Interviewer: The target is HAD hydrolase, family IA, variant 3, from Pseudoramibacter alactolyticus: MCTKRRFGRIFSPYYEALGHLPLKPGAAEILSFLKQRNVKIALATSTRAALAQRELADAGIDGYFDIVVGGDMIARSKPAPDIFLSAAKAVQLPPSGCYIIEDSYNGIRAAASANARPIMVPDQVAPDGEMENLAEQILPNLFETRAYLEKQI

The starting nanobody, numbered sequentially along its chain, is: QVQLVETGGGLVQAGGSLRLSCAASGRTSIFLTMAWFRQAPGTEREFVALISYDGDTKYADSVKGRFVISRDNDKNMAYLQMNSLKSEDTAIYYCGAVKIPWSESLLRAENWVYWGQGTQVTVSS

Predicted structure:
């Protein structure tokens, strides 16, 4: 059942929360690492997909992303798994081969419900016992997340 | 930077055929959905056909049965075979591309991010 090159990567919607924004610390480094390893990278966002892709293009970072999935494309929002299932289907990868990086409880719940590999990178909300149970890893920032993924892939 | 280049337009008699091609630069990028839109003078850009990465297609009712969209994922190309052409098919045809999976929103031109410069198709009676 294990896939050999199975990483679809879904980037947290931190970008959308701040509009036209600089990336979170470590974001450029992790995106470059994944791209160099030929890992597929998806943006899963609650906003409209076309708007999100246009914002990535305007910021000059659309080249990192292979897929953009928006809230307008799914029936149920997080904590339902719909957005992550849609992203995995679009790249023809099983969700179990996909890491999902999230900073929210509902994001981690959605990733676990999709049978994916959730990594929590807390931003505003500290993890609790549920998050420790659901997340494969809880990591303090995207630099540590890159270091973890470097060992896995 | 992404560039789309359309070729294959021209003048054709009613009932005739043309084949349009769209080449997307940057072969390392995947475009999940590619499409053809068209615009006649004094009108808005209207949907013609789209094709997903896995080959699923959608057509505007006005061209269904006459036009066939296809793609070559290895070459990052999309094609539009236009048969049984009518004078109302006269327009500038634009290739569009996005990294977005199929959804109903993609029937609207405002939801497309990358566009070519267009190629003129003129159908004479």
């Amino acid at each position: 059942m294990c896939t050999k090159r199975r990483f679809g990567r879904i980037f947290s919607p931190y970008y959308e929360a701040l509009g036209h924004l600089p990336l979170k610390p470590g974001a450029a480094e992790i995106l470059s690492f994944l791209k160099q390893r030929n890992v597929k990278i998806a943006l899963a966002t609650s906003t409209r997909a076309a708007l999100a892709q246009r914002e990535l293009a305007d910021a000059g970072i659309d080249g990192y992303f292979d897929i953009v999935v928006g809230g307008d494309m799914i029936a149920r929002s997080k904590p339902a798994p719909d957005i992550f299932l849609s992203a995995a289907k679009a790249v023809q990868l099983p969700p179990s081969g996909c890491y999902i990086i999230e900073d929210s409880y509902n994001g981690i719940r959605a990733a676990a419900s999709a049978n994916a590999r959730p990594i929590m990178v807390p931003d505003q909300v500290a993890p609790d016992g549920e998050m420790e149970n659901l997340a494969e890893q809880i990591l303090p920032n995207l630099f540590e997340t890159r270091a973890y993924l470097e060992k896995q892939i | 930077q992404v560039q789309l280049v359309e070729t294959g337009g021209g003048l054709v008699q009613a009932g005739g055929s043309l084949r349009l091609s769209c080449a997307a630069s940057g072969r390392t990028s995947i475009f999940l959905t590619m499409a053809w839109f068209r615009q006649a003078p004094g009108t808005e850009r209207e949907f013609v056909a789209l094709i997903s990465y896995d080959g699923d297609t959608k057509y505007a009712d006005s061209v269904k049965g006459r036009f066939v969209i296809s793609r070559d994922n290895d070459k990052n190309m999309a094609y539009l075979q236009m048969n049984s052409l009518k004078s109302e098919d006269t327009a500038i045809y634009y290739c569009g591309a996005v990294k977005i999976p199929w959804s109903e929103s993609l029937l609207r031109a405002e939801n497309w991010v990358y566009w070519g410069q267009g190629t003129q198709v003129t159908v004479s009676s």

Designer: Every structure and effect here is predicted, and none is measured.

Interviewer: The binder's Val98, in CDR3, grazes target Gln53. With valine 98 to proline, is the binder predicted to become less sticky?

Designer: Yes, much less, with no reliable docking. Proline restricts the backbone and may distort the start of the loop.

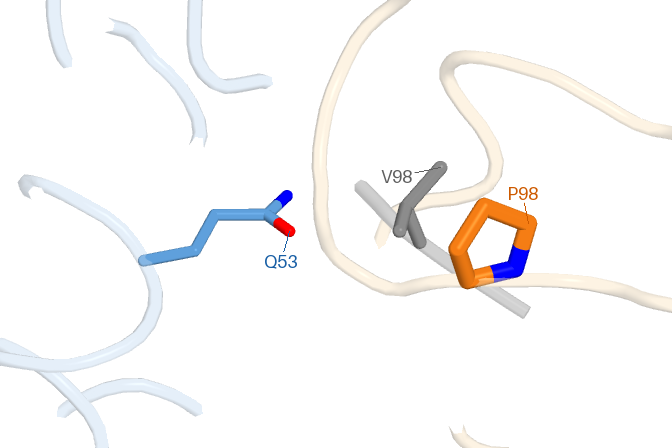
Valine 98 to proline beside Gln53, with the old side chain gray, the new orange and target residues blue. In every panel, a dashed line is a polar contact in that particular model; the text follows the consensus of the predictions, so the two can differ.

Interviewer: Tyr114, in CDR3, hydrogen-bonds to target Asp62. Would tyrosine 114 to isoleucine be expected to raise or lower binding?

Designer: Lower it sharply, and the binder's placement becomes uncertain. Isoleucine lacks tyrosine's reach and hydroxyl, which probably costs that bond.

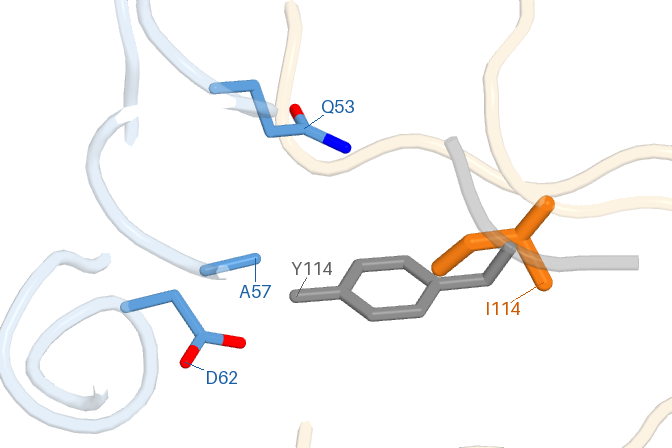
Tyrosine 114 to isoleucine, with target Gln53, Ala57 and Asp62.

Interviewer: The backbone of CDR3's Trp112 hydrogen-bonds to target Arg54. Evaluate tryptophan 112 to glutamine: better, worse or equivalent?

Designer: A far worse predicted binder, with no convincing complex. A backbone contact doesn't explain that; perhaps the ring supports the loop's shape.

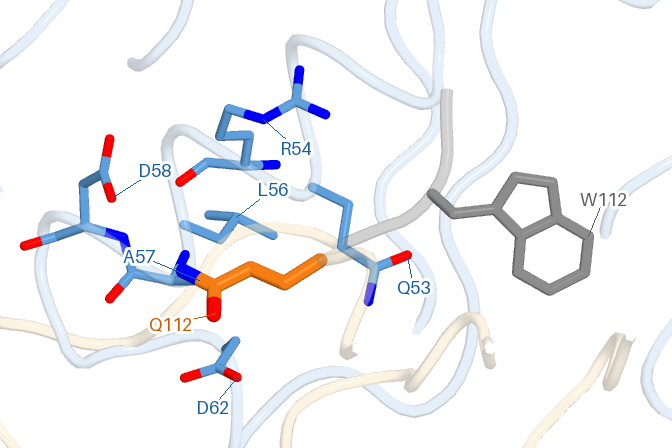
Tryptophan 112 to glutamine, overlaid on the earlier pose, near target Gln53, Arg54 and Asp62.

Interviewer: Back to Val98 and its glancing contact with target Gln53. Does valine 98 to threonine reduce predicted stickiness?

Designer: No, it increases it, and this becomes the reference, our best so far. Threonine keeps valine's shape but adds a hydroxyl, and its new hydrogen bond to Gln53 likely explains the gain. Tyr114 also settles against target Gln53 and Asp62, while Lys99's packing on Gln53 and Trp112's backbone bond disappear.

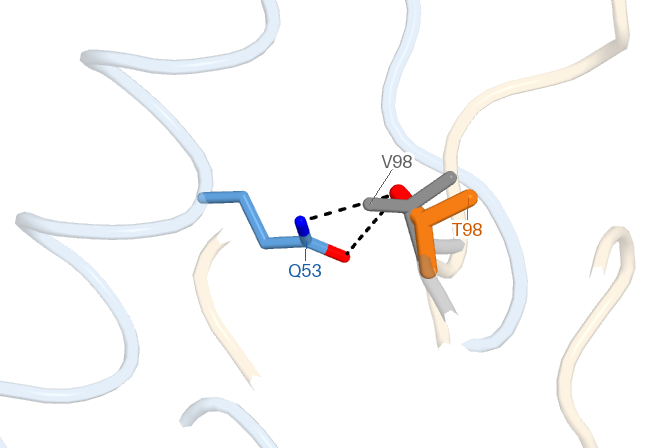
Valine 98 to threonine beside target Gln53.

Interviewer: Tyr114 now rests on target Gln53, Ala57 and Asp62, still bonding to Asp62. Should tyrosine 114 to valine raise or lower predicted binding?

Designer: Lower it greatly, leaving no dependable pose. Valine is presumably too short to cover that patch, and offers no side-chain hydrogen bond.

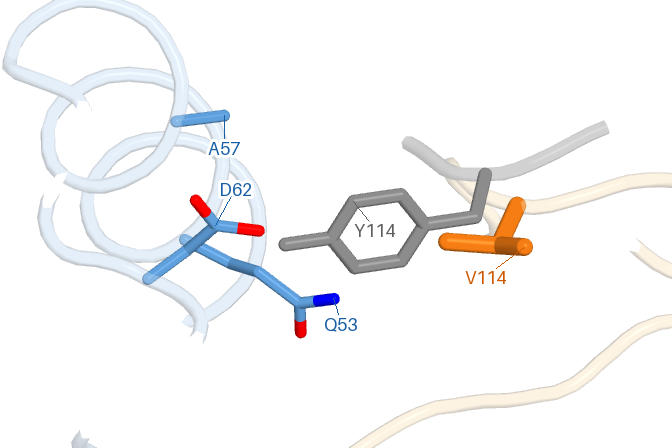
Tyrosine 114 to valine, with target Gln53, Ala57 and Asp62.

Interviewer: In CDR3, Pro101 sits against target Ile67, Val69, Met73 and Ala90, while Asn111 bonds to Arg48 and touches Ala50. How do proline 101 to tyrosine and asparagine 111 to glutamate fare together?

Designer: Far worse in the prediction, with no credible docking. Tyrosine may overfill the hydrophobic patch that proline fits, but neither mutation can be blamed separately.

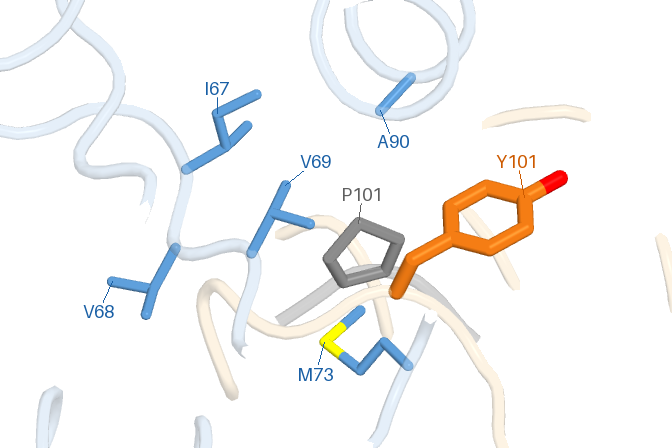
Proline 101 to tyrosine, with target Ile67, Val69, Met73 and Ala90.

Interviewer: CDR3's Lys99 bonds to the target backbone at Asp62 and Phe65, packs against Phe65 and Asp66, and uses its own backbone to bind Gln53 and Val68. Trp112 only brushes target Arg54. With lysine 99 to leucine and tryptophan 112 to proline, is the modelled binder less sticky?

Designer: Yes, less sticky. Leu99 keeps its own backbone's bonds and packs more widely, but loses the bonds to Asp62 and Phe65, which plausibly need lysine's amine. Pro112 still brushes Arg54. CDR1 gains hydrogen bonds to target Lys35, Phe65 and Asp66, apparently without compensating. Either mutation could be responsible.

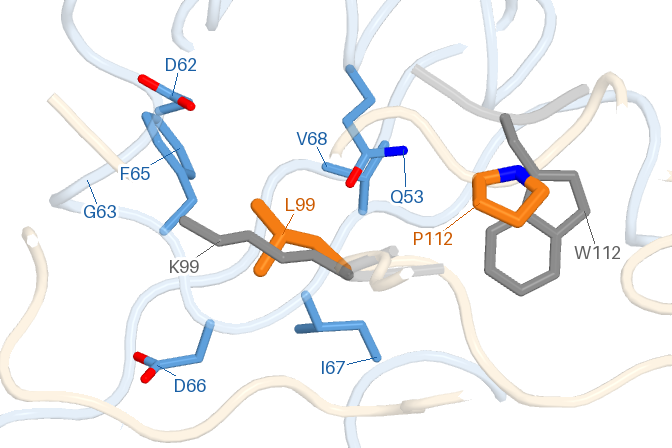
Lysine 99 to leucine and tryptophan 112 to proline, near target Gln53, Asp62, Phe65 and Val68.

Interviewer: The reference retains Tyr114 against target Gln53, Ala57 and Asp62. Which way would tyrosine 114 to aspartate be expected to move binding?

Designer: Steeply down, with no settled pose. Aspartate likely puts a negative charge near Asp62, where tyrosine supplies a hydrogen-bond donor.

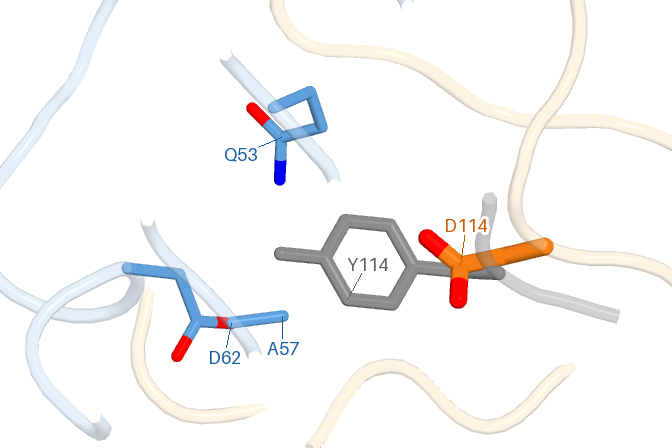
Tyrosine 114 to aspartate, with target Gln53, Ala57 and Asp62.

Interviewer: CDR3's Ile100 nestles among target Ala49, Ala50, Gln53 and Met73. Is isoleucine 100 to tryptophan better, worse or equivalent?

Designer: Much worse as modelled, and its position on the target is unresolved. Both residues are hydrophobic, so the ring's bulk is the likely problem.

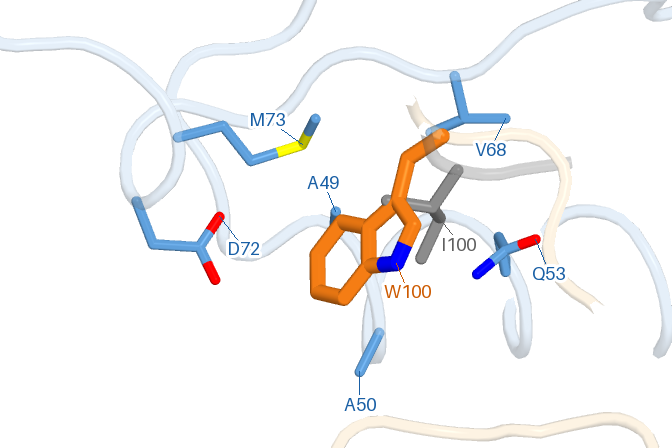
Isoleucine 100 to tryptophan, with target Ala49, Ala50, Gln53 and Met73.

Interviewer: Val113, in CDR3, lies against target Gln53 and Arg54. Does valine 113 to leucine make the binder less sticky in the prediction?

Designer: No, stickier, and it becomes the reference. Leucine touches the same residues, and its longer reach may fit that helix better. Binder Ile30 gains contact with target Asp66, while Tyr114 loses packing but keeps its hydrogen bond. The contacts don't clearly explain the gain.

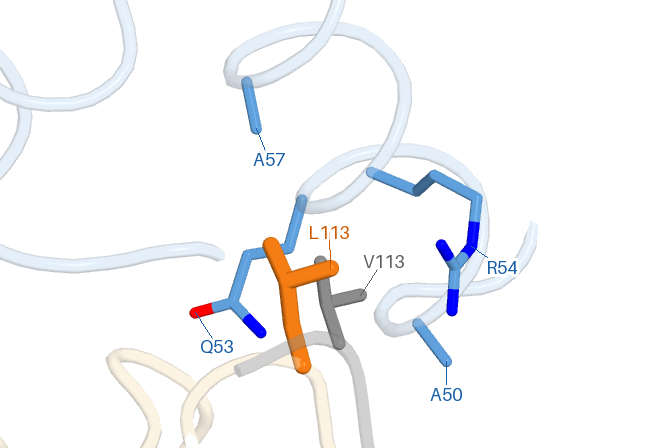
Valine 113 to leucine, with target Ala50, Gln53, Arg54 and Ala57.

Interviewer: In CDR1, Ser29 hydrogen-bonds to the backbone of target Gly63. Would serine 29 to isoleucine raise or lower expected binding?

Designer: Lower it substantially. Ile29 makes no lasting contact, and binder Ile30 and Leu32 leave target Asp66 and Ile67. Binder Phe31 reaches Lys40, and Arg27 forms a salt bridge with Asp66 but approaches the like-charged Lys35. The loop seems to rearrange unfavorably, with nothing replacing the Gly63 bond.

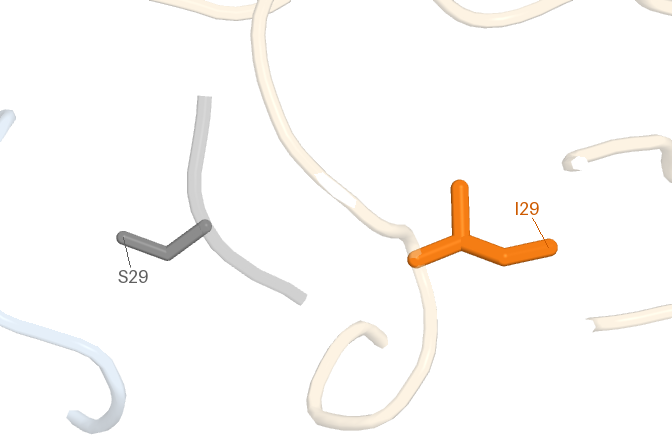
Serine 29 to isoleucine, with the old binder overlaid on the new pose and no target residue close enough to draw.

Interviewer: Tyr114 still bonds to target Asp62. How do you rate tyrosine 114 to glycine?

Designer: A far worse predicted binder. Glycine has no stable target contact; Lys99 also loses its bond to target Gln53, and Ile30 leaves Asp66. Tyrosine may help hold the wider interface in place.

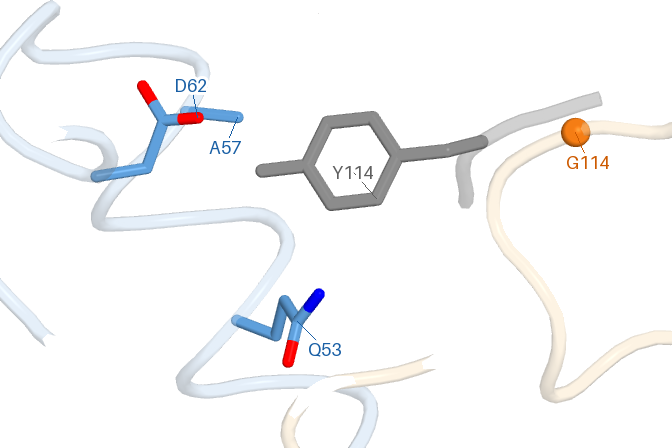
Tyrosine 114 to glycine, with target Gln53, Ala57 and Asp62.

Interviewer: Lys99 keeps its bonds to target Gln53, Asp62, Phe65 and Val68 in the reference. Is lysine 99 to tryptophan predicted to be less sticky?

Designer: Yes, far less, with no trustworthy complex. A rigid ring probably cannot stand in for a slender chain presenting an amine to backbone oxygens.

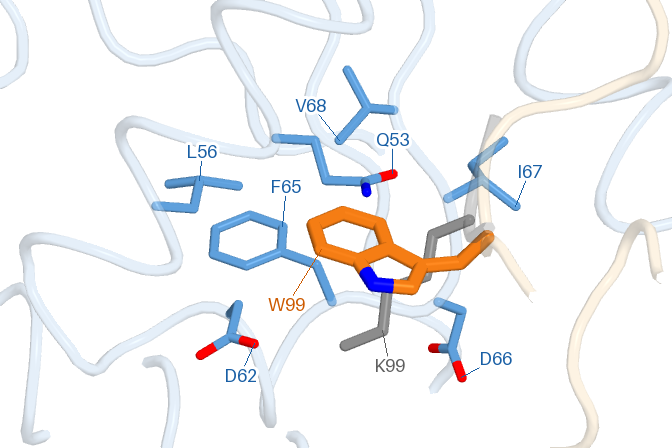
Lysine 99 to tryptophan, near target Gln53, Asp62, Phe65 and Val68.

Interviewer: Thr98 bonds to target Gln53, and Asn111 touches Ala50. Should threonine 98 to tyrosine with asparagine 111 to phenylalanine raise or lower predicted binding?

Designer: Lower it heavily, leaving the docking uncertain. Either ring could crowd the target helix, and this design cannot separate their effects.

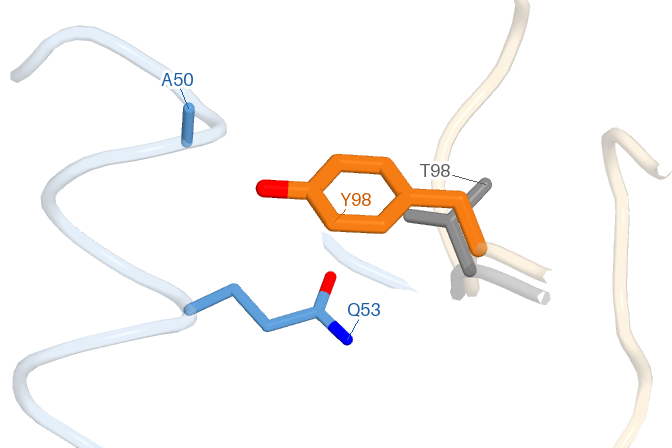
Threonine 98 to tyrosine, with target Ala50 and Gln53.

Interviewer: Ser29 bonds to target Gly63, while CDR3's Ser103 has no persistent contact in the reference. Evaluate serine 29 to threonine with serine 103 to phenylalanine.

Designer: A far better predicted binder, and the new reference. Phe103 packs against target Asp72 and Met73, plausibly extending the hydrophobic contact. Thr29 makes no steady contact, but binder Thr28 takes over the Gly63 bond and touches Phe65. Binder Gln1 bonds through its backbone to Asp62, while Ile30 and Leu32 lose their packing. Neither mutation can take sole credit.

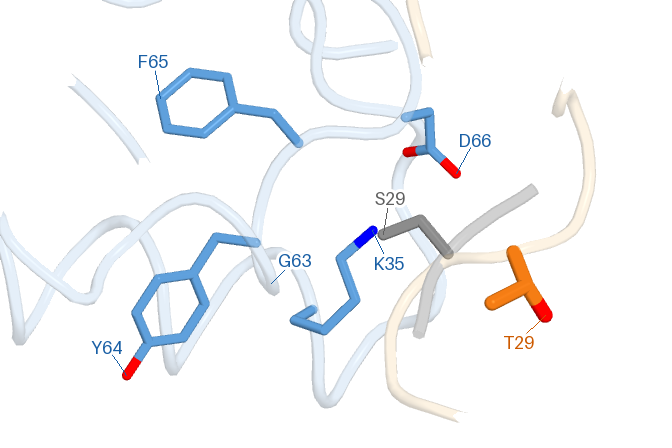
Serine 29 to threonine, near target Lys35, Gly63, Phe65 and Asp66.

Interviewer: Which design is best overall?

Designer: That one, carrying Thr29, Thr98, Phe103 and Leu113. It has a confidently modelled interface and is predicted to bind far better than the start: QVQLVETGGGLVQAGGSLRLSCAASGRTTIFLTMAWFRQAPGTEREFVALISYDGDTKYADSVKGRFVISRDNDKNMAYLQMNSLKSEDTAIYYCGATKIPWFESLLRAENWLYWGQGTQVTVSS

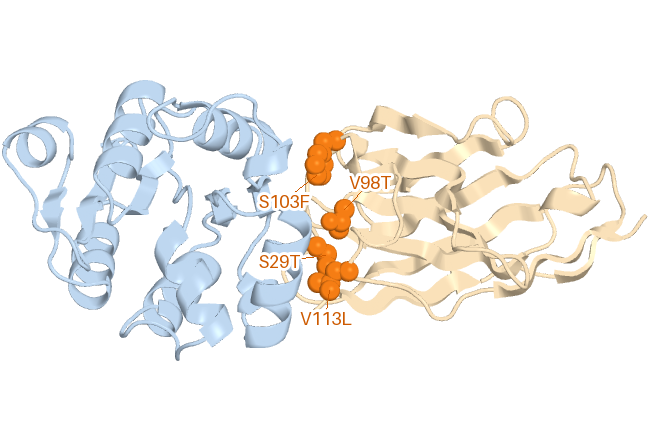
The final complex, with the target pale blue, the binder pale orange and the changed side chains as orange spheres.

Interviewer: What does this target want from a binder?

Designer: The predictions favor an interface carried by CDR3. Position 98 suits a small hydrogen-bonding side chain facing target Gln53. Lys99 supplies an amine for the target backbone at Asp62 and Phe65, and pairs backbone to backbone with Val68. Tyr114 reaches Asp62, and every replacement tried fares far worse.

Compact hydrophobic residues at 100 and 101 fit around target Met73, with leucine at 113 against Gln53, Arg54 and Ala57. An aromatic ring appears welcome at 103, and CDR1 seems best arranged with a bond to target Gly63, though those lessons rest partly on paired mutations.

The predictions argue against proline at 98, tryptophan at 99 or 100, isoleucine at 29 and glutamine in place of Trp112. Rings at 98, 101 and 111 are also suspect, although each appears only alongside another mutation.